Nanobody design against the sulfurtransferase SufU

This site on the zinc-dependent sulfurtransferase SufU mixes nonpolar leucines and methionines with acidic side chains, spread over helices and loops. A binder has to cover the greasy surface without stripping water from charged groups and leaving them unpaired.

Target sequence: MDDLYRELILDHYQHPHHHGEIPEADITYEDSNPLCGDKIRFDIKVKNGIVEDVRFNGKGCAISQASASMLSDELVGKSLDEIKKLDKQFILDMLGIPLGPTRIKCALLPLKVVKAGAYGITTWPDEEDED

Starting nanobody: QVQLQESGGGLVQPGGSLRLSCAASGSTSLPNIMGWYRQDPGKGRELVALINIVGSTFYAGSVKGRFTISRDNAKNTVYLEMSSLKPEDTAVYYCNAVFYYSEDEKDEFWGQGTQVTVSS

Here is the predicted structure of the unmutated complex.
Amino acid sequence: MDDLYRELILDHYQHPHHHGEIPEADITYEDSNPLCGDKIRFDIKVKNGIVEDVRFNGKGCAISQASASMLSDELVGKSLDEIKKLDKQFILDMLGIPLGPTRIKCALLPLKVVKAGAYGITTWPDEEDED
Amino acid sequence: QVQLQESGGGLVQPGGSLRLSCAASGSTSLPNIMGWYRQDPGKGRELVALINIVGSTFYAGSVKGRFTISRDNAKNTVYLEMSSLKPEDTAVYYCNAVFYYSEDEKDEFWGQGTQVTVSS
């Protein structure tokens, strides 16, 4: 009951960072997780190859919404090349907990949206590390 | 075994600043979450701030805007920069580290505590 990772998740779920839209964003992309019906959209403004502003919106479980909120904080100030290198382990480290197969897609959906919007990479991030 | 070593406590005047440090040793992996708690005599410990591996943070409302938690993963060390200190911030401050193995399985470690006293 005293799990600290839940404090981070609940805070971001109840008080999301960067929630909203950017009307003339440089990158806009939306995708969904068909297993649970979560839907996430990202709007990203880029200046000189560096993320200047990020907004997200959508519907979903606490994990997908918190993941989108936390990822938005991490994206600001990164180059597009740095974003391409973000992976499943980054998301798990960001959430602060290992997740099983039931919840991992909820956690990864925001990263999937960002990579698809930025680079056209439409595979799930956990499929990128196939042995 | 994981050990946490705090430093940086002391006596300061109201409005002053302190920087607490906590170095973790005895593990080959990084704690998923590190944080600071504080405790007044006769009361329970309260969460002050926490930070995960990538730098996401949470702050108690009473310290938000005045305290900053940060983390140096190369040194396995967490810091608490405290500014605009008030007499109400007087407490023993404890470093905490949590390793999660699953949603339901964890190991949790505590430092010995460092005293912060804010008094004129």

All structures and outcomes here are computed predictions, with no measured affinities behind them. Numbering runs sequentially along each chain and follows no antibody scheme. Each step mutates the parent sequence, meaning the best nanobody so far.

Step 1 makes Leu50Phe and Ser56Phe in CDR2. Leu50 rests against target Leu4 and Leu8, while Ser56 only grazes target Leu8, Met70, Glu74 and Met94. The pair outperforms the start in silico and becomes the parent sequence. Phe50 keeps both leucines and adds target Glu7, and Phe56 settles against the serine's neighbours plus target His12 and Asp73. Broader coverage of the helices may explain the gain, though this step cannot say which ring matters.

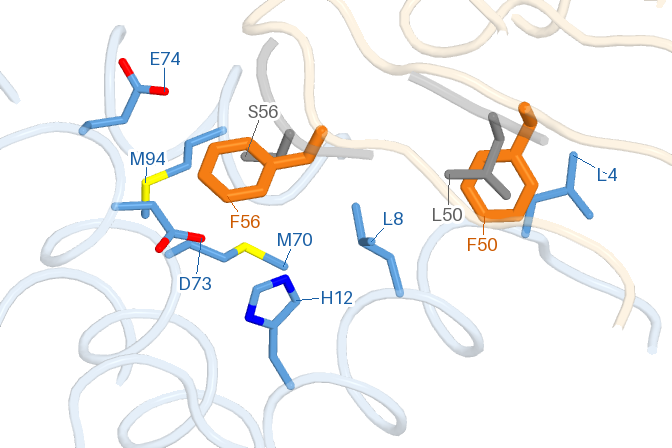
Leu50Phe and Ser56Phe, with old side chains gray, new ones orange, and target residues including Leu4, Leu8 and Met70 blue. Throughout, dashed lines are the polar contacts of just the one model drawn; the text goes by what most predictions agree on, which may be fewer bonds.

Step 2 combines Phe50Val with Ser102Thr in CDR3. Phe50 covers target Leu4, Glu7 and Leu8, and Ser102 brushes target Pro98. Predicted affinity is lower, and the parent sequence stands. Val50 no longer reaches Glu7, while Thr102 stays as peripheral as the serine. Losing the ring is a plausible cause, but the threonine may contribute.

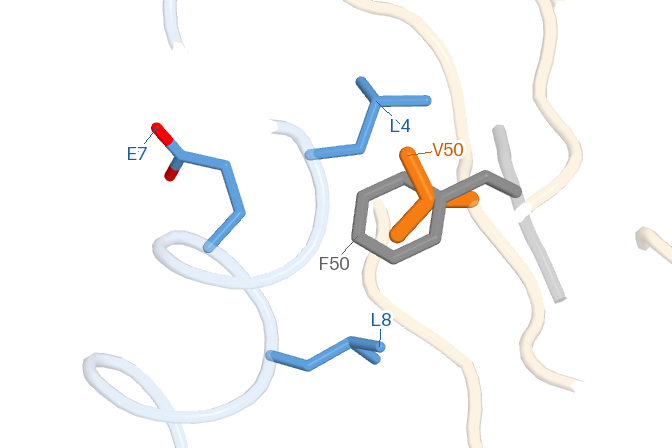
Phe50Val beside target Leu4, Glu7 and Leu8.

Step 3 makes Ile33Phe in CDR1, where the isoleucine touches target Leu4 and Tyr5. The variant is superior by the score, and the mutation is carried forward. Phe33 retains those partners and extends to target Leu8 and Gly96, suggesting that the flat, nonpolar ring better fills the space between the first helix and the neighbouring loop.

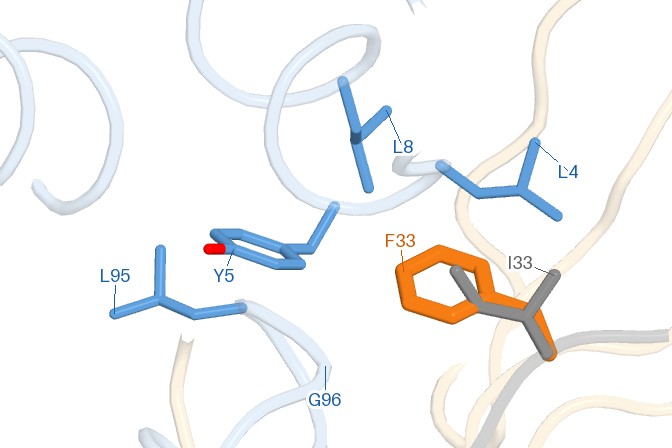
Ile33Phe among target Leu4, Tyr5, Leu8, Leu95 and Gly96.

Step 4, Lys106Tyr, replaces a CDR3 lysine that forms a salt bridge with target Asp3. It underperforms in silico and is dropped. Tyr106 lies against target Met1, the bridge is gone, and binder Tyr100 also loses its hydrogen bond to Asp3. The new packing apparently cannot compensate for leaving that carboxylate without its partners.

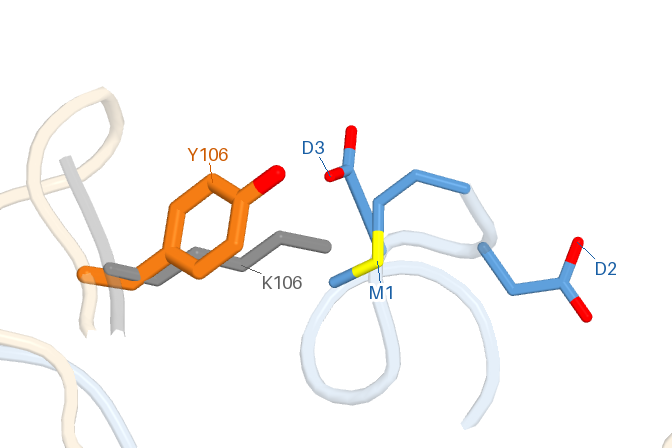
Lys106Tyr near target Met1, Asp2 and Asp3.

Step 5 makes Tyr101Thr and Glu103Ala in CDR3. Tyr101 skims target Pro98. Glu103 contacts target Leu99, forms a salt bridge with target Arg103, and hydrogen-bonds through its backbone to target Tyr5. Predicted affinity is far lower. Ala103 keeps only the backbone bond, and Thr101 remains marginal. The lost charge pair is a likely cost, although its effect cannot be separated from that of removing the tyrosine.

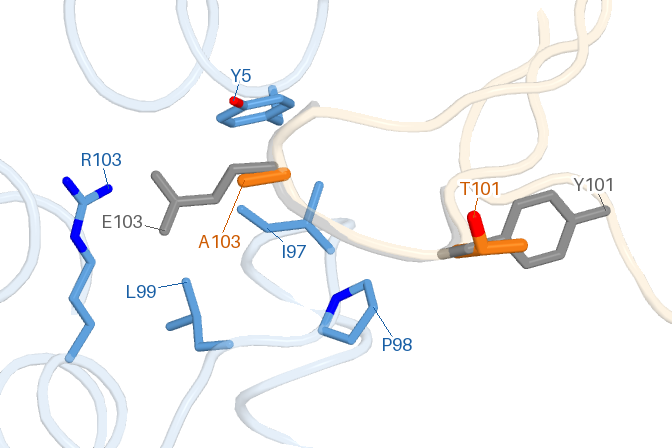
Tyr101Thr and Glu103Ala with target Tyr5, Pro98, Leu99 and Arg103.

Step 6 pairs Phe33Leu with Tyr101Gly. Phe33 spans target Leu4, Tyr5, Leu8 and Gly96, whereas Tyr101 hardly reaches target Pro98. The result is far inferior by the score. Leu33 holds only Leu4, binder Asn32 slips off Gly96, and Gly101 has no lasting contact. Poorer filling at position 33 and a more flexible CDR3 could both be involved.

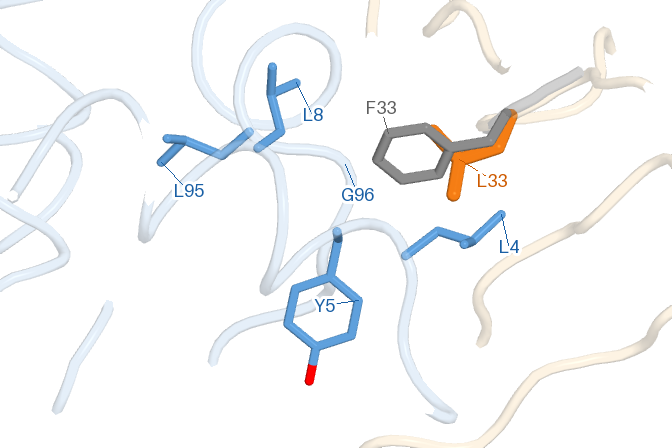
Phe33Leu among target Leu4, Tyr5, Leu8 and Gly96.

Step 7 introduces Phe33Ser and Phe56His. The first ring lies between target Leu4 and Gly96, and the second covers target Leu8, His12, Met70, Asp73, Glu74 and Met94. This variant underperforms in silico. Ser33 scarcely meets Leu4, while His56 gains a hydrogen bond to Glu74 but gives up His12 and Met94. Lost nonpolar packing probably outweighs the added bond.

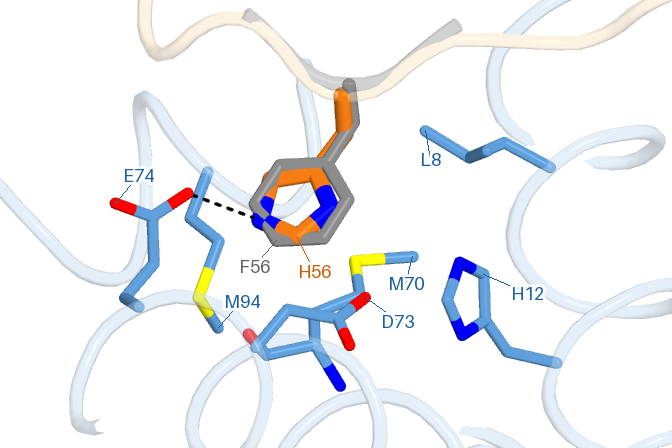
Phe56His with target His12, Met70, Glu74 and Met94.

Step 8 makes Phe56Arg and Tyr100Arg. Phe56 occupies the patch around target Met70. Tyr100 lies against target Asp3, Tyr5 and Ile97, hydrogen-bonding to Asp3 and the target's Leu4 backbone. Predicted affinity is much lower. Arg56 forms salt bridges with target Asp73 and Glu74, and Arg100 with Asp3, but the arginines give up several nonpolar contacts and the backbone bond. Charge pairs carry a desolvation cost and may not repay those losses.

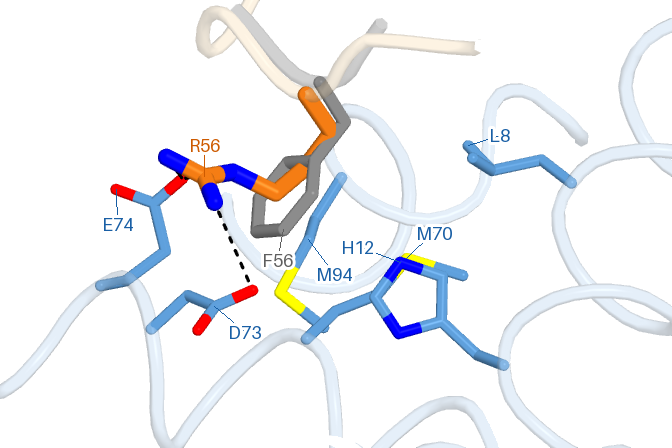
Phe56Arg with target Met70, Asp73, Glu74 and Met94.

Step 9 is Ser102Ile, at a serine that lightly touches target Ile97 and Pro98. By the score, it is inferior to the parent sequence. Ile102 presses against Pro98 and binder Asp104 gains a hydrogen bond to target Tyr5, but binder Glu103 loses its links to target Tyr5, Leu99 and Arg103. The branched side chain seems to shift CDR3 at its neighbour's expense.

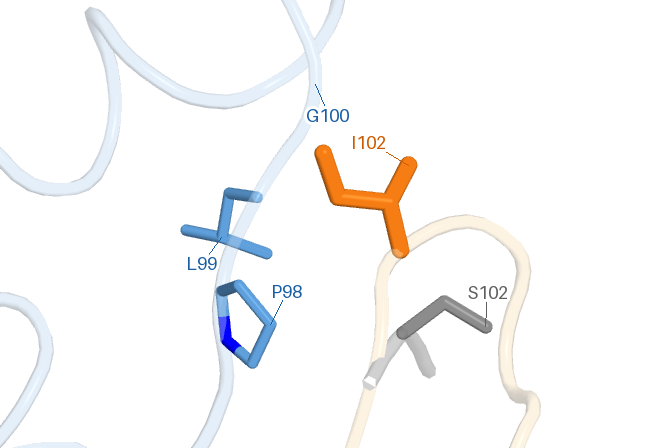
Ser102Ile beside target Pro98, Leu99 and Gly100.

Step 10 combines Ile53Lys and Phe56Ser in CDR2. Ile53 only just reaches target Asp93, and Phe56 covers the patch around target Met70. Predicted affinity is about the same, so the parent sequence stays. Lys53 forms a salt bridge with Asp93, while Ser56 leaves its patch mostly bare. Either the effects cancel or neither is large.

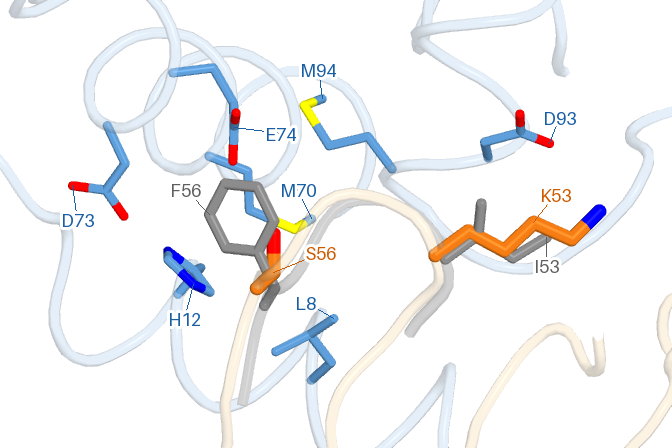
Ile53Lys and Phe56Ser with target Met70, Glu74, Asp93 and Met94.

Step 11 makes Phe56Ser alone, removing the ring from target Leu8, His12, Met70, Asp73, Glu74 and Met94. It performs on a par with the parent sequence in silico and is not adopted. Ser56 makes only glancing contacts, and binder Asn52 now leans on Met94. The ring thus appears dispensable, which points to Phe50 as the likelier source of the gain in step 1 and suggests that Lys53 adds little in step 10.

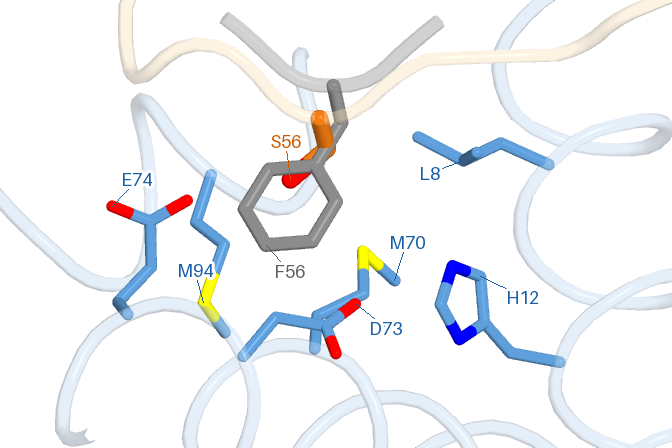
Phe56Ser with target Leu8, Met70, Glu74 and Met94.

Step 12 pairs Phe56Tyr, on the patch around target Met70, with Tyr101Asn, at the edge of target Pro98. The variant underperforms heavily in silico. Tyr56 hydrogen-bonds to target His12 and Asp73 but leaves target Met94, and Asn101 still only brushes Pro98. These contacts do not explain so large a drop. Every replacement of Tyr101 so far accompanies a large loss, so that residue may support the shape of CDR3.

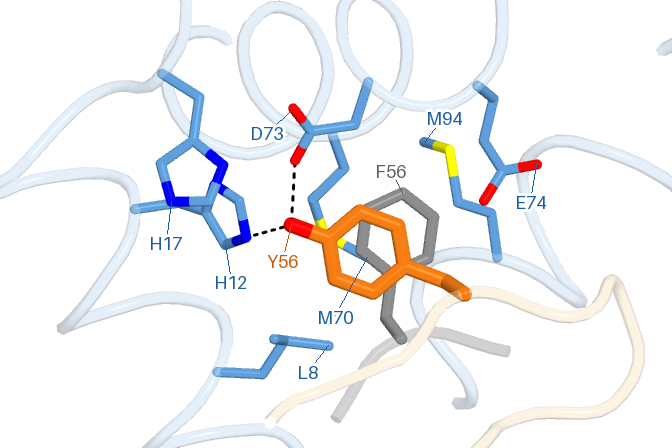
Phe56Tyr with target His12, Met70, Asp73 and Met94.

Step 13, Val98Leu, lengthens a CDR3 residue in faint contact with target Leu4. Predicted affinity is lower. Leu98 now sits firmly against Leu4 and no other contact changes, so the cause is unclear. Crowding within the nanobody is one possibility.

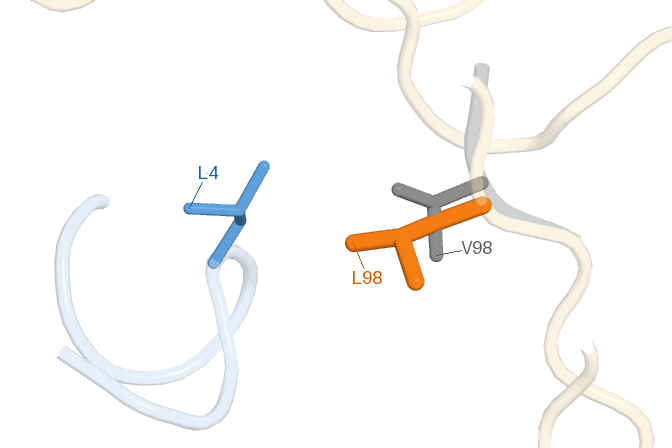
Val98Leu beside target Leu4.

Step 14 makes Phe33Tyr and Tyr100Phe, adding one hydroxyl and removing another. Phe33 touches target Leu4, Tyr5, Leu8 and Gly96, and Tyr100 hydrogen-bonds to target Asp3 and the Leu4 backbone. The pair is far inferior by the score. Tyr33 bonds to the target backbone at Leu95 and Gly96 but leaves Leu4 and Leu8. Phe100 touches target Tyr5 and Pro98 without either former bond. The site seems to prefer the original placement of the hydroxyl, though either mutation could dominate.

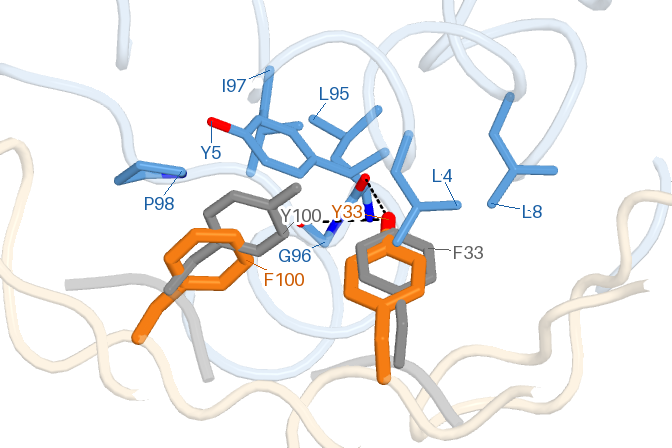
Phe33Tyr and Tyr100Phe with target Leu4, Tyr5, Leu95, Gly96 and Pro98.

Step 15 introduces Phe33Trp and Tyr100Gly. Phe33 stretches from target Leu4 to Gly96, and Tyr100 engages target Asp3, Leu4, Tyr5 and Ile97. Predicted affinity is far lower. Trp33 loses Leu4 and Gly100 makes no stable contact, while binder Tyr101 now meets target Asp93, Gly96 and Ile97. The loop appears to rearrange without replacing what Tyr100 supplies, and tryptophan may also fit poorly.

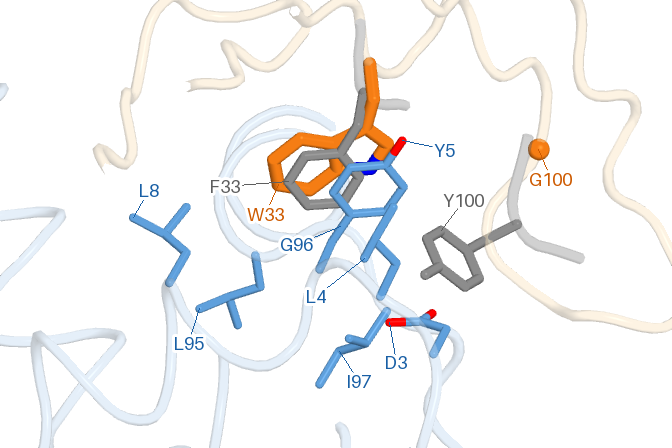
Phe33Trp and Tyr100Gly with target Asp3, Leu4, Tyr5, Gly96 and Ile97.

Step 16 combines Phe56Ser and Lys106Tyr, replacing the ring over target Met70 and the lysine paired with target Asp3. It underperforms the parent sequence in silico. Ser56 grazes its patch, Tyr106 finds no steady partner, and binder Tyr100 again loses Asp3. Given the single mutations in steps 4 and 11, the lysine's replacement is the likely cause.

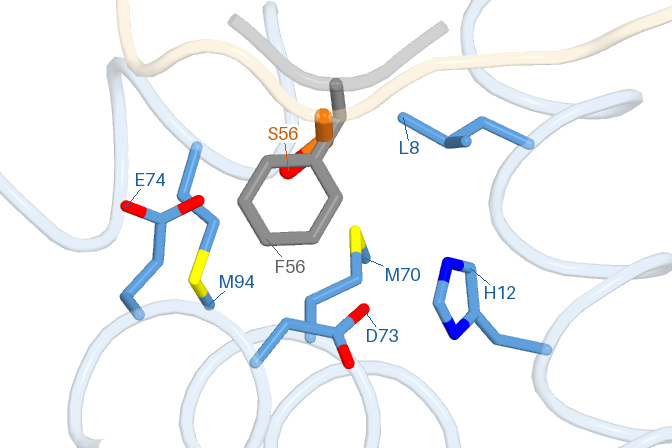
Phe56Ser near target Leu8, His12, Met70 and Met94.

Step 17 makes Asn52Thr and Ile53Lys in CDR2. Asn52 hydrogen-bonds to the backbone of target Met94, and Ile53 skims target Asp93. Predicted affinity is higher, and both mutations are kept. Lys53 lies against Asp93 and forms a salt bridge with it, while Thr52 gives up the backbone bond and touches the target only lightly. The bridge may help, but it brings no evident gain in step 10, so the threonine or the combination may matter in a way the contacts do not show.

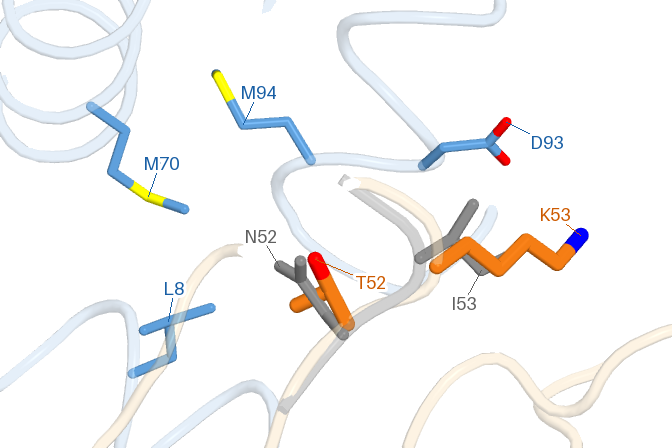
Asn52Thr and Ile53Lys with target Leu8, Met70, Asp93 and Met94.

The best design overall comes from step 17. It carries Ile33Phe, Leu50Phe, Asn52Thr, Ile53Lys and Ser56Phe, and it is far superior to the start by the score.

Final nanobody: QVQLQESGGGLVQPGGSLRLSCAASGSTSLPNFMGWYRQDPGKGRELVAFITKVGFTFYAGSVKGRFTISRDNAKNTVYLEMSSLKPEDTAVYYCNAVFYYSEDEKDEFWGQGTQVTVSS

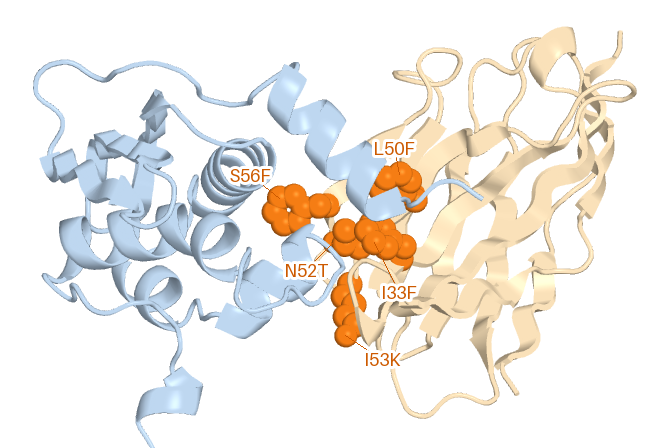
The final complex, with the target pale blue, the nanobody pale orange, and side chains that differ from the start as orange spheres.

The predictions favor nonpolar rings over the target's first helix, around Leu4, with polar partners for the charges nearby. Phenylalanine is the preferred residue tried at binder position 33, where a single mutation supports it, and probably at position 50. In CDR3 they favor keeping Tyr100 for its packing and hydrogen bonds, a positive Lys106 opposite target Asp3, and a negative Glu103 opposite target Arg103, although of these only the lysine is tested alone. In CDR2 they favor Thr52 together with Lys53 near target Asp93, while position 56 accepts serine about as well as phenylalanine.

The predictions argue against adding bulk at binder positions 98 and 102, and against trading aromatic packing at positions 33 and 100 for new polar contacts. They also suggest leaving binder Tyr101 in place: it hardly touches the target and is never changed alone, yet every variant without it has far lower predicted affinity.